User: How does a small protein hold on to a surface where greasy side chains lie among positively charged lysines and arginines? The target is a DNA ligase D 3'-phosphoesterase domain-containing protein, and the binder is a 70-residue minibinder.

Target sequence: MDKKDNRFVVHEHHATRLHWDFRLEMPENPDGSGKIILKSWAVPKGPPDDPKTKRLAMQTPDHPQDYIDFEGTLPEGTYGAGEVIIWDSGTYELETRSDTEYKFTLHGKKLKGSYALFHPKSFGKNQFLFIKHKENQF

Starting binder: QVPILSPAEALQQFLNFIQMAGENFGIEESDYDDNKETFLAFLRFTGNDNLEEFLDEKEEEIRRFIRRLQ

Predicted complex (target, then binder):
């Protein structure tokens, strides 16, 4: 079965430390096997908004697929307590997926165009660079 | 789950971030303040507070590193 689109969400998380959670709906395994989950990254300054902006992200544990629609308040005393708001959502097209690199095109209300998350060998565990690619006219 | 970093480890990770920014975007010494702010935000999020003063003490070393990448 061909899937034309996958969904993404950016949750704005009003916890003790404000951050944005960027999540991609995809099979848990790179070969397409396993259940559909949300691959997740915490982005302390939010996703990049132009090609000059450099963002650091921390990959966090996978979330259940149905969390993609969540908005609400997580209880005090739990990890990540605070208000969660959908800041952006939409579909995406995956170009590249490996343990160290995700390249994709976002079709959100705010985030549009070509992006990448990559983990260079020199970075600490789960630390990614999150970038927006320049648009080419040719 | 992210390790608490020593000052030396934090400096090395910042230099690694700078090197990757240079390889992907090009980098100039004028980018120092923005790159430091980005890295400090990441450190605070991961529970590595109170490293700003140490990194400030290393400013000239970091700027020399950037100049070598230009």

Reply: It has to cover the nonpolar patches while leaving the charges either paired or in water. The starting binder lays two helices against the target's strands and neighbouring loops. All structures and binding outcomes here are computed predictions, with no experimental measurement behind them.

User: In helix 1, binder Phe17 rests against target Lys54, Leu56 and Leu129. Is complex formation favoured or disfavoured by Phe17Trp?

Reply: Neither; predicted binding is about the same. Tryptophan keeps those contacts and adds target Arg55 and Phe123. There seems to be room for a larger ring but no reward for it, so Phe17 stays.

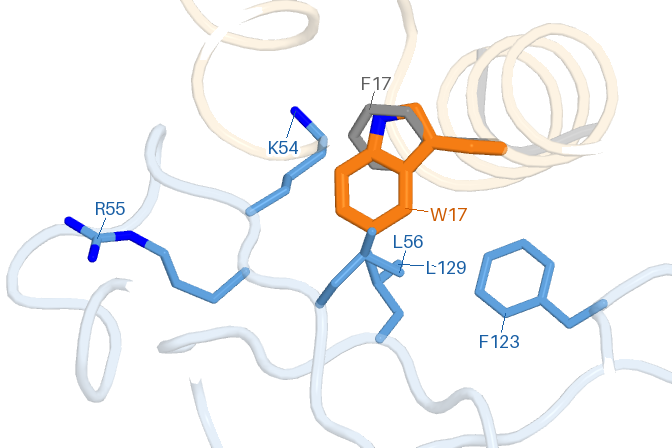
Phe17Trp, with the old side chain in gray, the new in orange, and target Lys54, Arg55, Leu56, Phe123 and Leu129 in blue. Only one of the repeated predictions is pictured each time, with dashes for its possible hydrogen bonds; the text counts only contacts that most of the models share.

User: Binder Thr46, in helix 2, only grazes target Met58. How does Thr46Met affect the bound state?

Reply: The bound state is predicted to be stabilised. Methionine settles against target Met58, probably because its longer nonpolar chain spans a gap that threonine cannot. Binder Phe42 also gains target Pro44, while binder Gln13 loses its hydrogen bond to target Gln127. This becomes the best design so far.

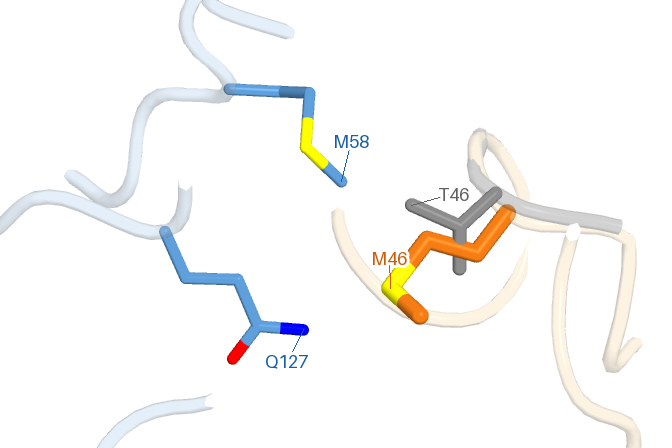
Thr46Met with target Met58 and Gln127.

User: Binder Asn16, in helix 1, lies against target Ser122. Is Asn16Phe harmful or helpful to the complex?

Reply: Very harmful in the prediction, which no longer places the binder reliably. A small polar amide may suit this target loop better than a bulky ring. Asn16 stays.

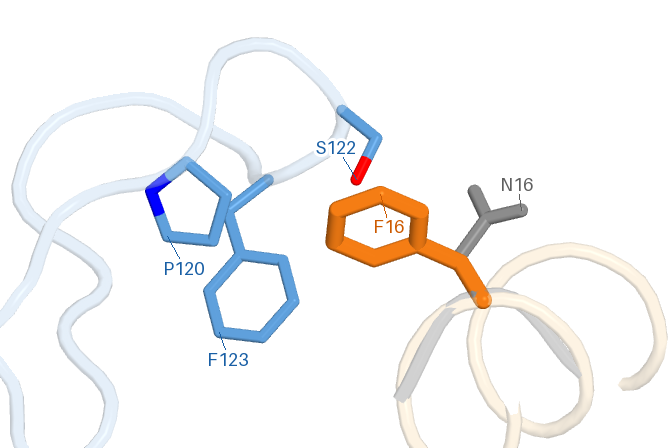
Asn16Phe laid onto the earlier pose, beside target Pro120, Ser122 and Phe123.

User: Binder Phe42, in helix 2, touches target Pro44, Leu56, Ala57, Met58 and Gln127. Does Phe42Leu impair binding?

Reply: Yes, predicted binding is severely impaired, and no dependable pose emerges. Leucine is nonpolar but smaller, and this design may have too little support elsewhere to spare the ring's reach. Phe42 stays.

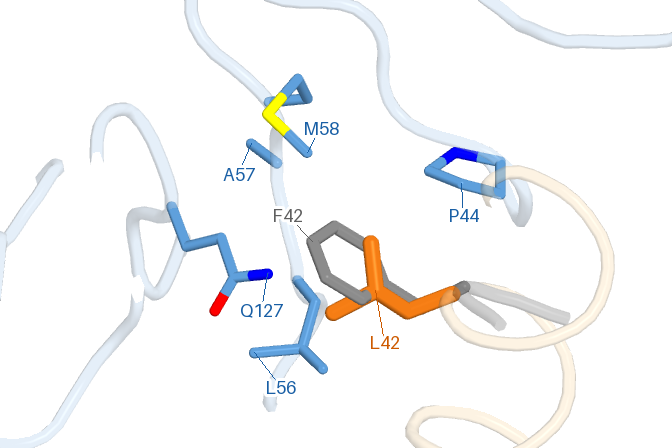
Phe42Leu among target Pro44, Leu56, Ala57, Met58 and Gln127.

User: Binder Ala21, in helix 1, touches target Lys54. Would Ala21Glu help or hurt the interaction?

Reply: It is predicted to hurt badly, leaving the binder's position uncertain, so it is dropped. A nearby lysine does not guarantee a salt bridge. Glutamate may instead be stripped of water without pairing its charge well.

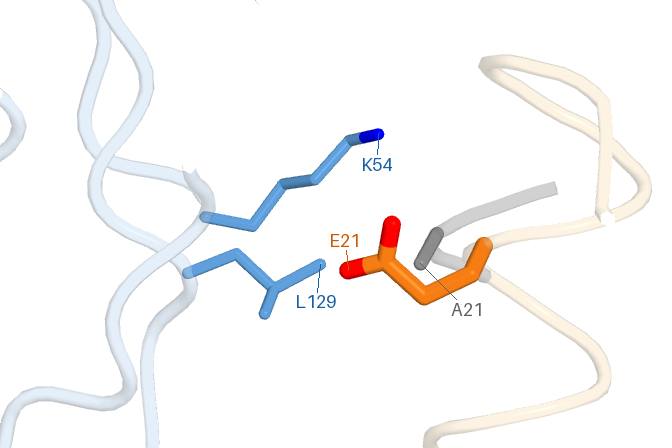
Ala21Glu with target Lys54 and Leu129.

User: Binder Phe25, in helix 1, touches target Lys54 and Ile131, while binder Phe17 and Phe42 share target Leu56. Could Phe17Tyr, Phe25Leu and Phe42Pro together cost the binder some grip?

Reply: Yes, the modelled grip loosens greatly, with no trustworthy arrangement, and none is kept. Proline could disrupt helix 2 as well as removing a ring, but the blame cannot be assigned to one change.

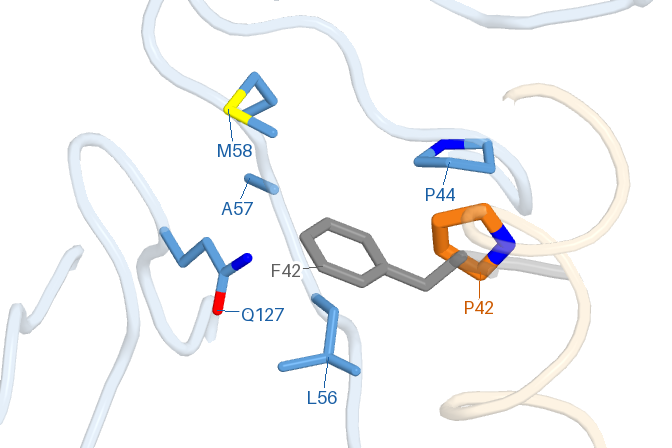
Phe42Pro laid onto the earlier pose, near target Pro44, Leu56 and Met58.

User: Binder Phe45, in helix 2, meets target His19, Ala42 and Pro44. Is complex formation favoured by Phe45Ser combined with Ala21Arg, beside target Lys54, and Phe42Asn, over target Leu56?

Reply: It is strongly disfavoured in the prediction, and the design is set aside with its pose unresolved. Trading two rings for small polar groups plausibly removes much of the nonpolar contact, and arginine may repel target Lys54.

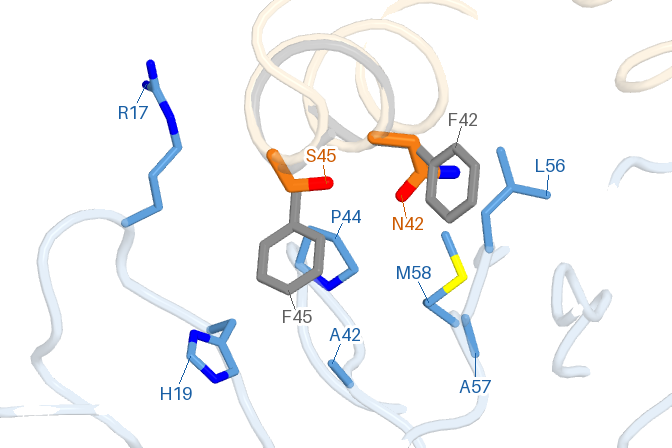
Phe42Asn and Phe45Ser laid onto the earlier pose, with target His19, Ala42, Pro44, Leu56 and Met58.

User: Binder Asp49, in a loop, forms a salt bridge with target Arg17. What happens to the bound state with Asp49Ala plus Phe25Tyr and Phe42Lys, which replace the rings on target Ile131 and Leu56?

Reply: It is predicted to be greatly destabilised, with no credible placement, so none carries forward. The lost salt bridge, the added hydroxyl and a charge on a nonpolar patch could each contribute.

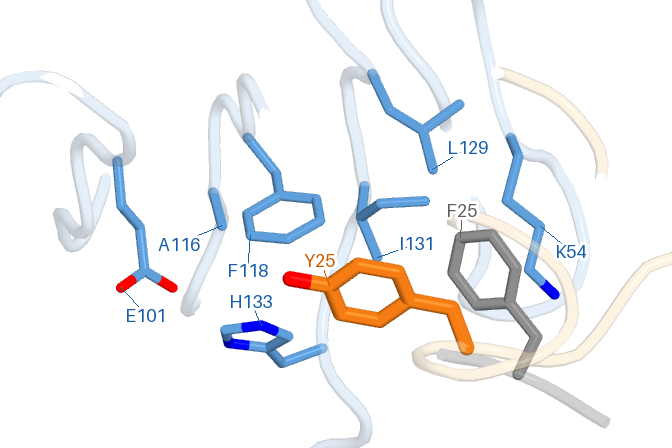
Phe25Tyr with target Lys54, Phe118, Leu129 and Ile131.

User: Binder Val2, in the N-terminal loop, has no steady contact with the target. Is Val2Tyr harmful or helpful?

Reply: Very helpful, by the prediction, and this is now the best design so far. Tyrosine reaches target Met58, probably extending the patch that binder Phe42 and Met46 cover. Elsewhere, binder Phe17 gains target Phe123, and target Lys54 trades its contact with binder Phe25 for a hydrogen bond to the backbone of binder Gly26.

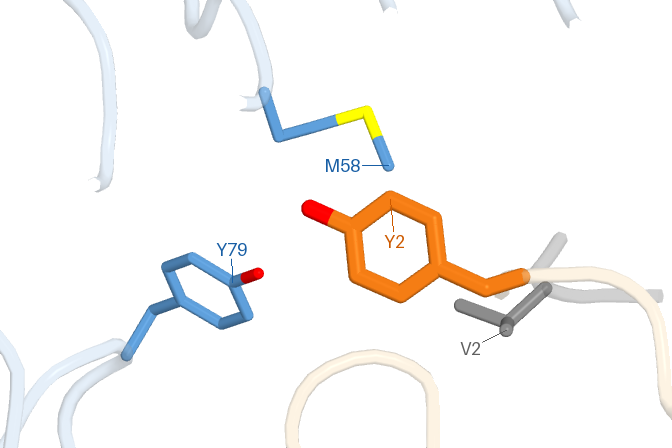
Val2Tyr with target Met58 and Tyr79.

User: In that design, binder Asp34 in helix 2 makes a salt bridge with target Arg55. Does Asp34Glu impair binding?

Reply: No; predicted binding is left about as it is. Glutamate makes the same bridge, suggesting that either length can deliver the charge. Asp34 stays.

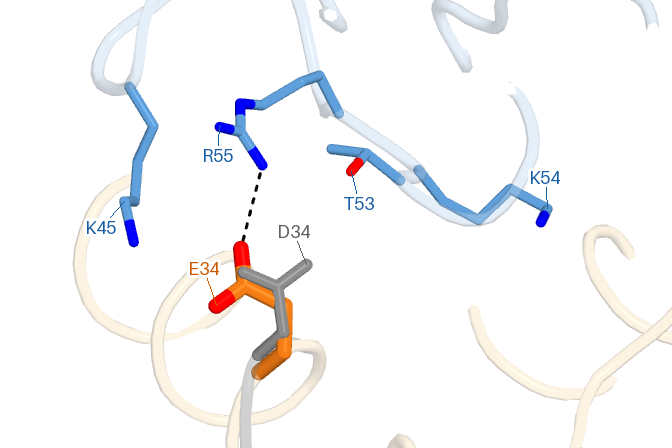
Asp34Glu with target Lys45, Thr53, Lys54 and Arg55.

User: Would Asp49Leu, replacing the binder's partner for target Arg17, help or hurt?

Reply: It is expected to hurt greatly, and the binder cannot be placed with confidence. Leucine cannot form a salt bridge, and because this change comes alone, it suggests that the charge pair matters. Asp49 stays.

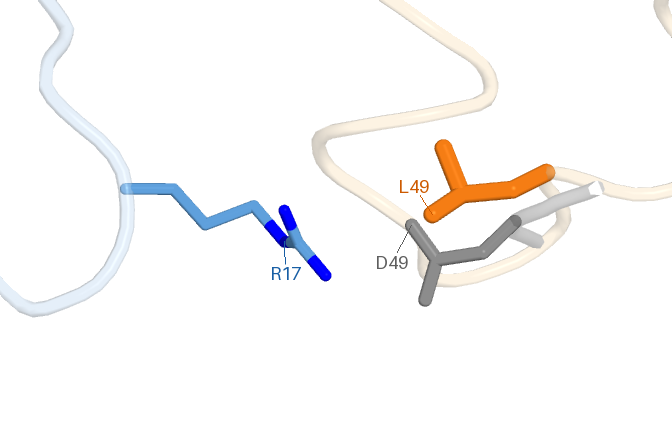
Asp49Leu beside target Arg17.

User: Binder Ala41, in helix 2, sits against target Lys45. Could Ala41Trp cost some grip?

Reply: Yes, the predicted grip loosens sharply and no clear pose remains. The helix probably runs too close to the target here to admit tryptophan, so alanine is retained.

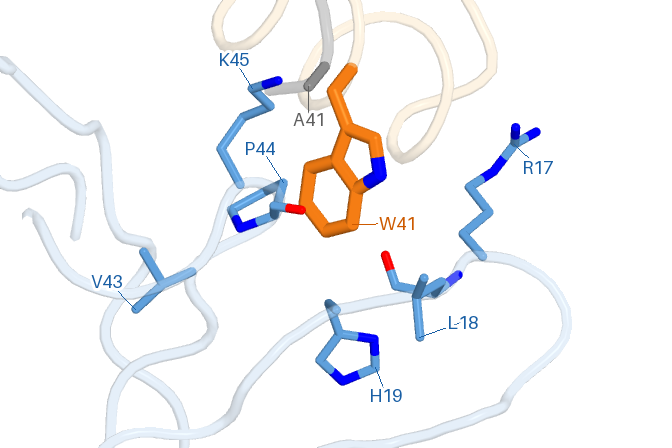
Ala41Trp laid onto the earlier pose, near target His19, Pro44 and Lys45.

User: Binder Phe17 now touches target Lys54, Leu56, Phe123 and Leu129, binder Phe25 touches target Leu129 and Ile131, and binder Ala41 still meets target Lys45. Do Phe17Asp, Phe25Tyr and Ala41Val favour or disfavour complex formation?

Reply: They strongly disfavour it in the prediction, leaving no reliable contacts to inspect, and all are dropped. Aspartate against nonpolar residues is a plausible cause, although the other changes may also cost something.

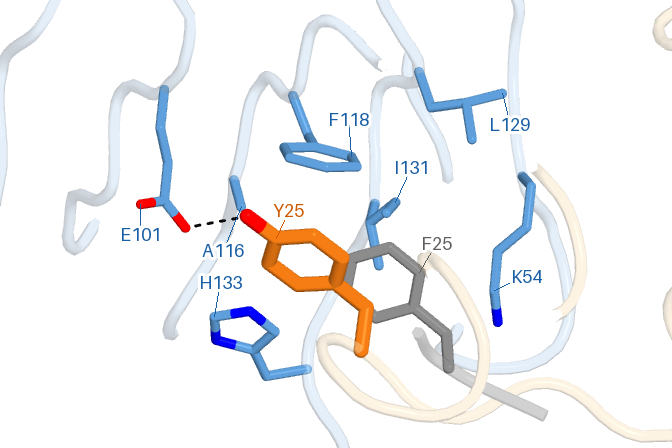
Phe25Tyr amid target Lys54, Phe118, Leu129 and Ile131.

User: In helix 1, binder Met20 touches target Pro120 and Phe123, and binder Ala21 touches target Lys54. In helix 2, binder Thr38 lies on target Arg55 and Leu56, hydrogen bonding to that arginine and the Lys54 backbone. How do Met20Val, Ala21Val and Thr38Glu affect the bound state?

Reply: The modelled bound state is stabilised, making this the best design so far. Binder Val20 adds target Phe118, and binder Val21 stays on target Lys54. Binder Glu38 forms a salt bridge with target Arg55 and a hydrogen bond to the backbone of target Leu56. Binder Phe25 gains target Lys54 and Phe118, while binder Phe17 and Gly26 let go of that lysine. Charge pairing and snugger packing may both help, but no single change can take the credit.

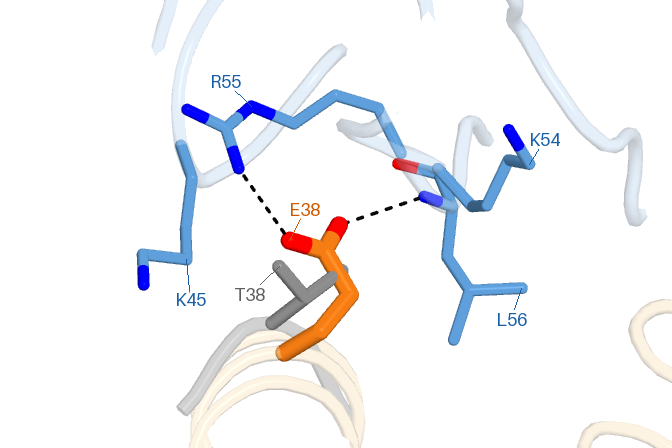
Thr38Glu with target Lys45, Lys54, Arg55 and Leu56.

User: Binder Phe42 still covers the patch around target Leu56 and Met58. Is Phe42Asp harmful or helpful?

Reply: Very harmful to predicted binding, with no convincing pose. Burying a short, charged side chain on this largely nonpolar surface is probably costly. Phe42 stays.

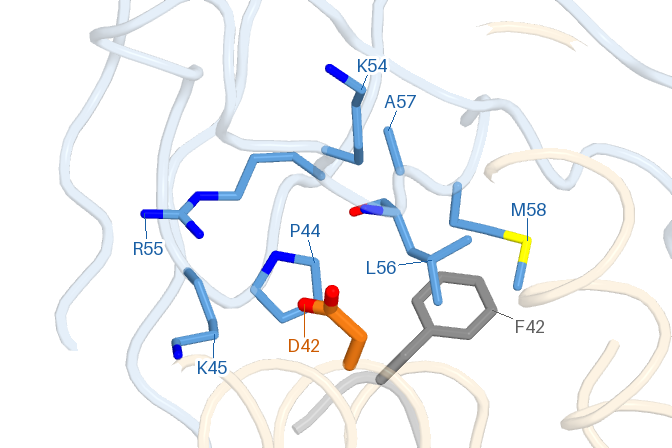
Phe42Asp laid onto the earlier pose, with target Pro44, Leu56, Ala57 and Met58.

User: Binder Val20 touches target Phe118, Pro120 and Phe123. Does Val20Ala impair binding?

Reply: No; computed binding is essentially intact. Alanine loses target Phe118, but binder Asn24 picks it up, which may compensate. With no clear gain, Val20 stays.

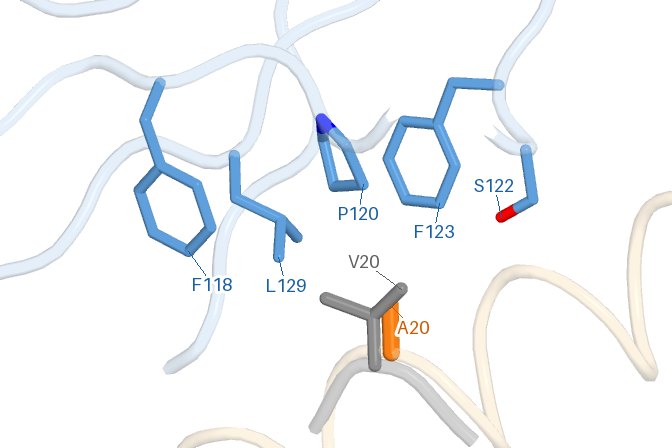
Val20Ala with target Phe118, Pro120 and Phe123.

User: Would Val20Ala help or hurt alongside Val21Ile and Phe42Leu? The old residues touch target Phe118, Lys54 and the Leu56 patch, respectively.

Reply: Neither, really; predicted binding is about level, and the changes are not adopted. Binder Ala20 keeps target Pro120 and Phe123, binder Ile21 keeps target Lys54, and binder Leu42 holds only target Leu56 and Gln127. Binder Phe45 now reaches target Met58.

Phe42Leu is thus tolerated here, though very damaging alone in the earlier design. The contacts added in between, or the accompanying changes, may make the ring less essential.

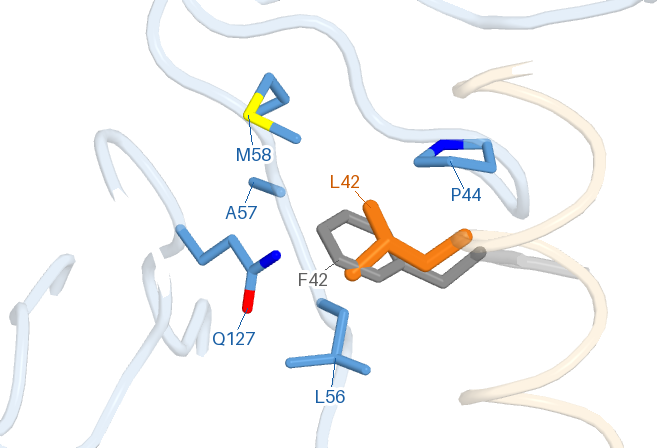
Phe42Leu with target Pro44, Leu56, Ala57, Met58 and Gln127.

User: Which design is best overall?

Reply: The one carrying Val2Tyr, Met20Val, Ala21Val, Thr38Glu and Thr46Met. Its predicted binding is far better than the starting binder's, and its interface is modelled with confidence.

Final binder: QYPILSPAEALQQFLNFIQVVGENFGIEESDYDDNKEEFLAFLRFMGNDNLEEFLDEKEEEIRRFIRRLQ

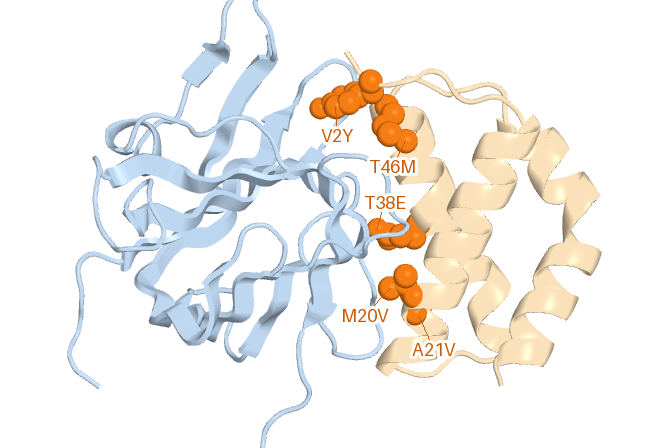
The whole final complex, with the target pale blue, the binder pale orange and the side chains that differ from the start as orange spheres.

User: What does this target want from a binder?

Reply: The predictions favour a broad nonpolar face, carried by binder Phe17, Phe25, Phe42 and Phe45, with Tyr2 and Met46 extending it over target Met58. Binder position 17 also accepts tryptophan, position 20 takes valine or alanine, and position 21 suits alanine, valine or isoleucine.

They also favour acids placed to meet arginines: binder Asp49 for target Arg17, and, less certainly, binder Glu38 for target Arg55. Either acid serves at binder position 34.

On the binder, they argue against large rings at 16 and 41, glutamate at 21, losing the acid at 49, and a charge at 42. Phenylalanine is the safer choice at 42, since leucine's success depends on the rest of the interface.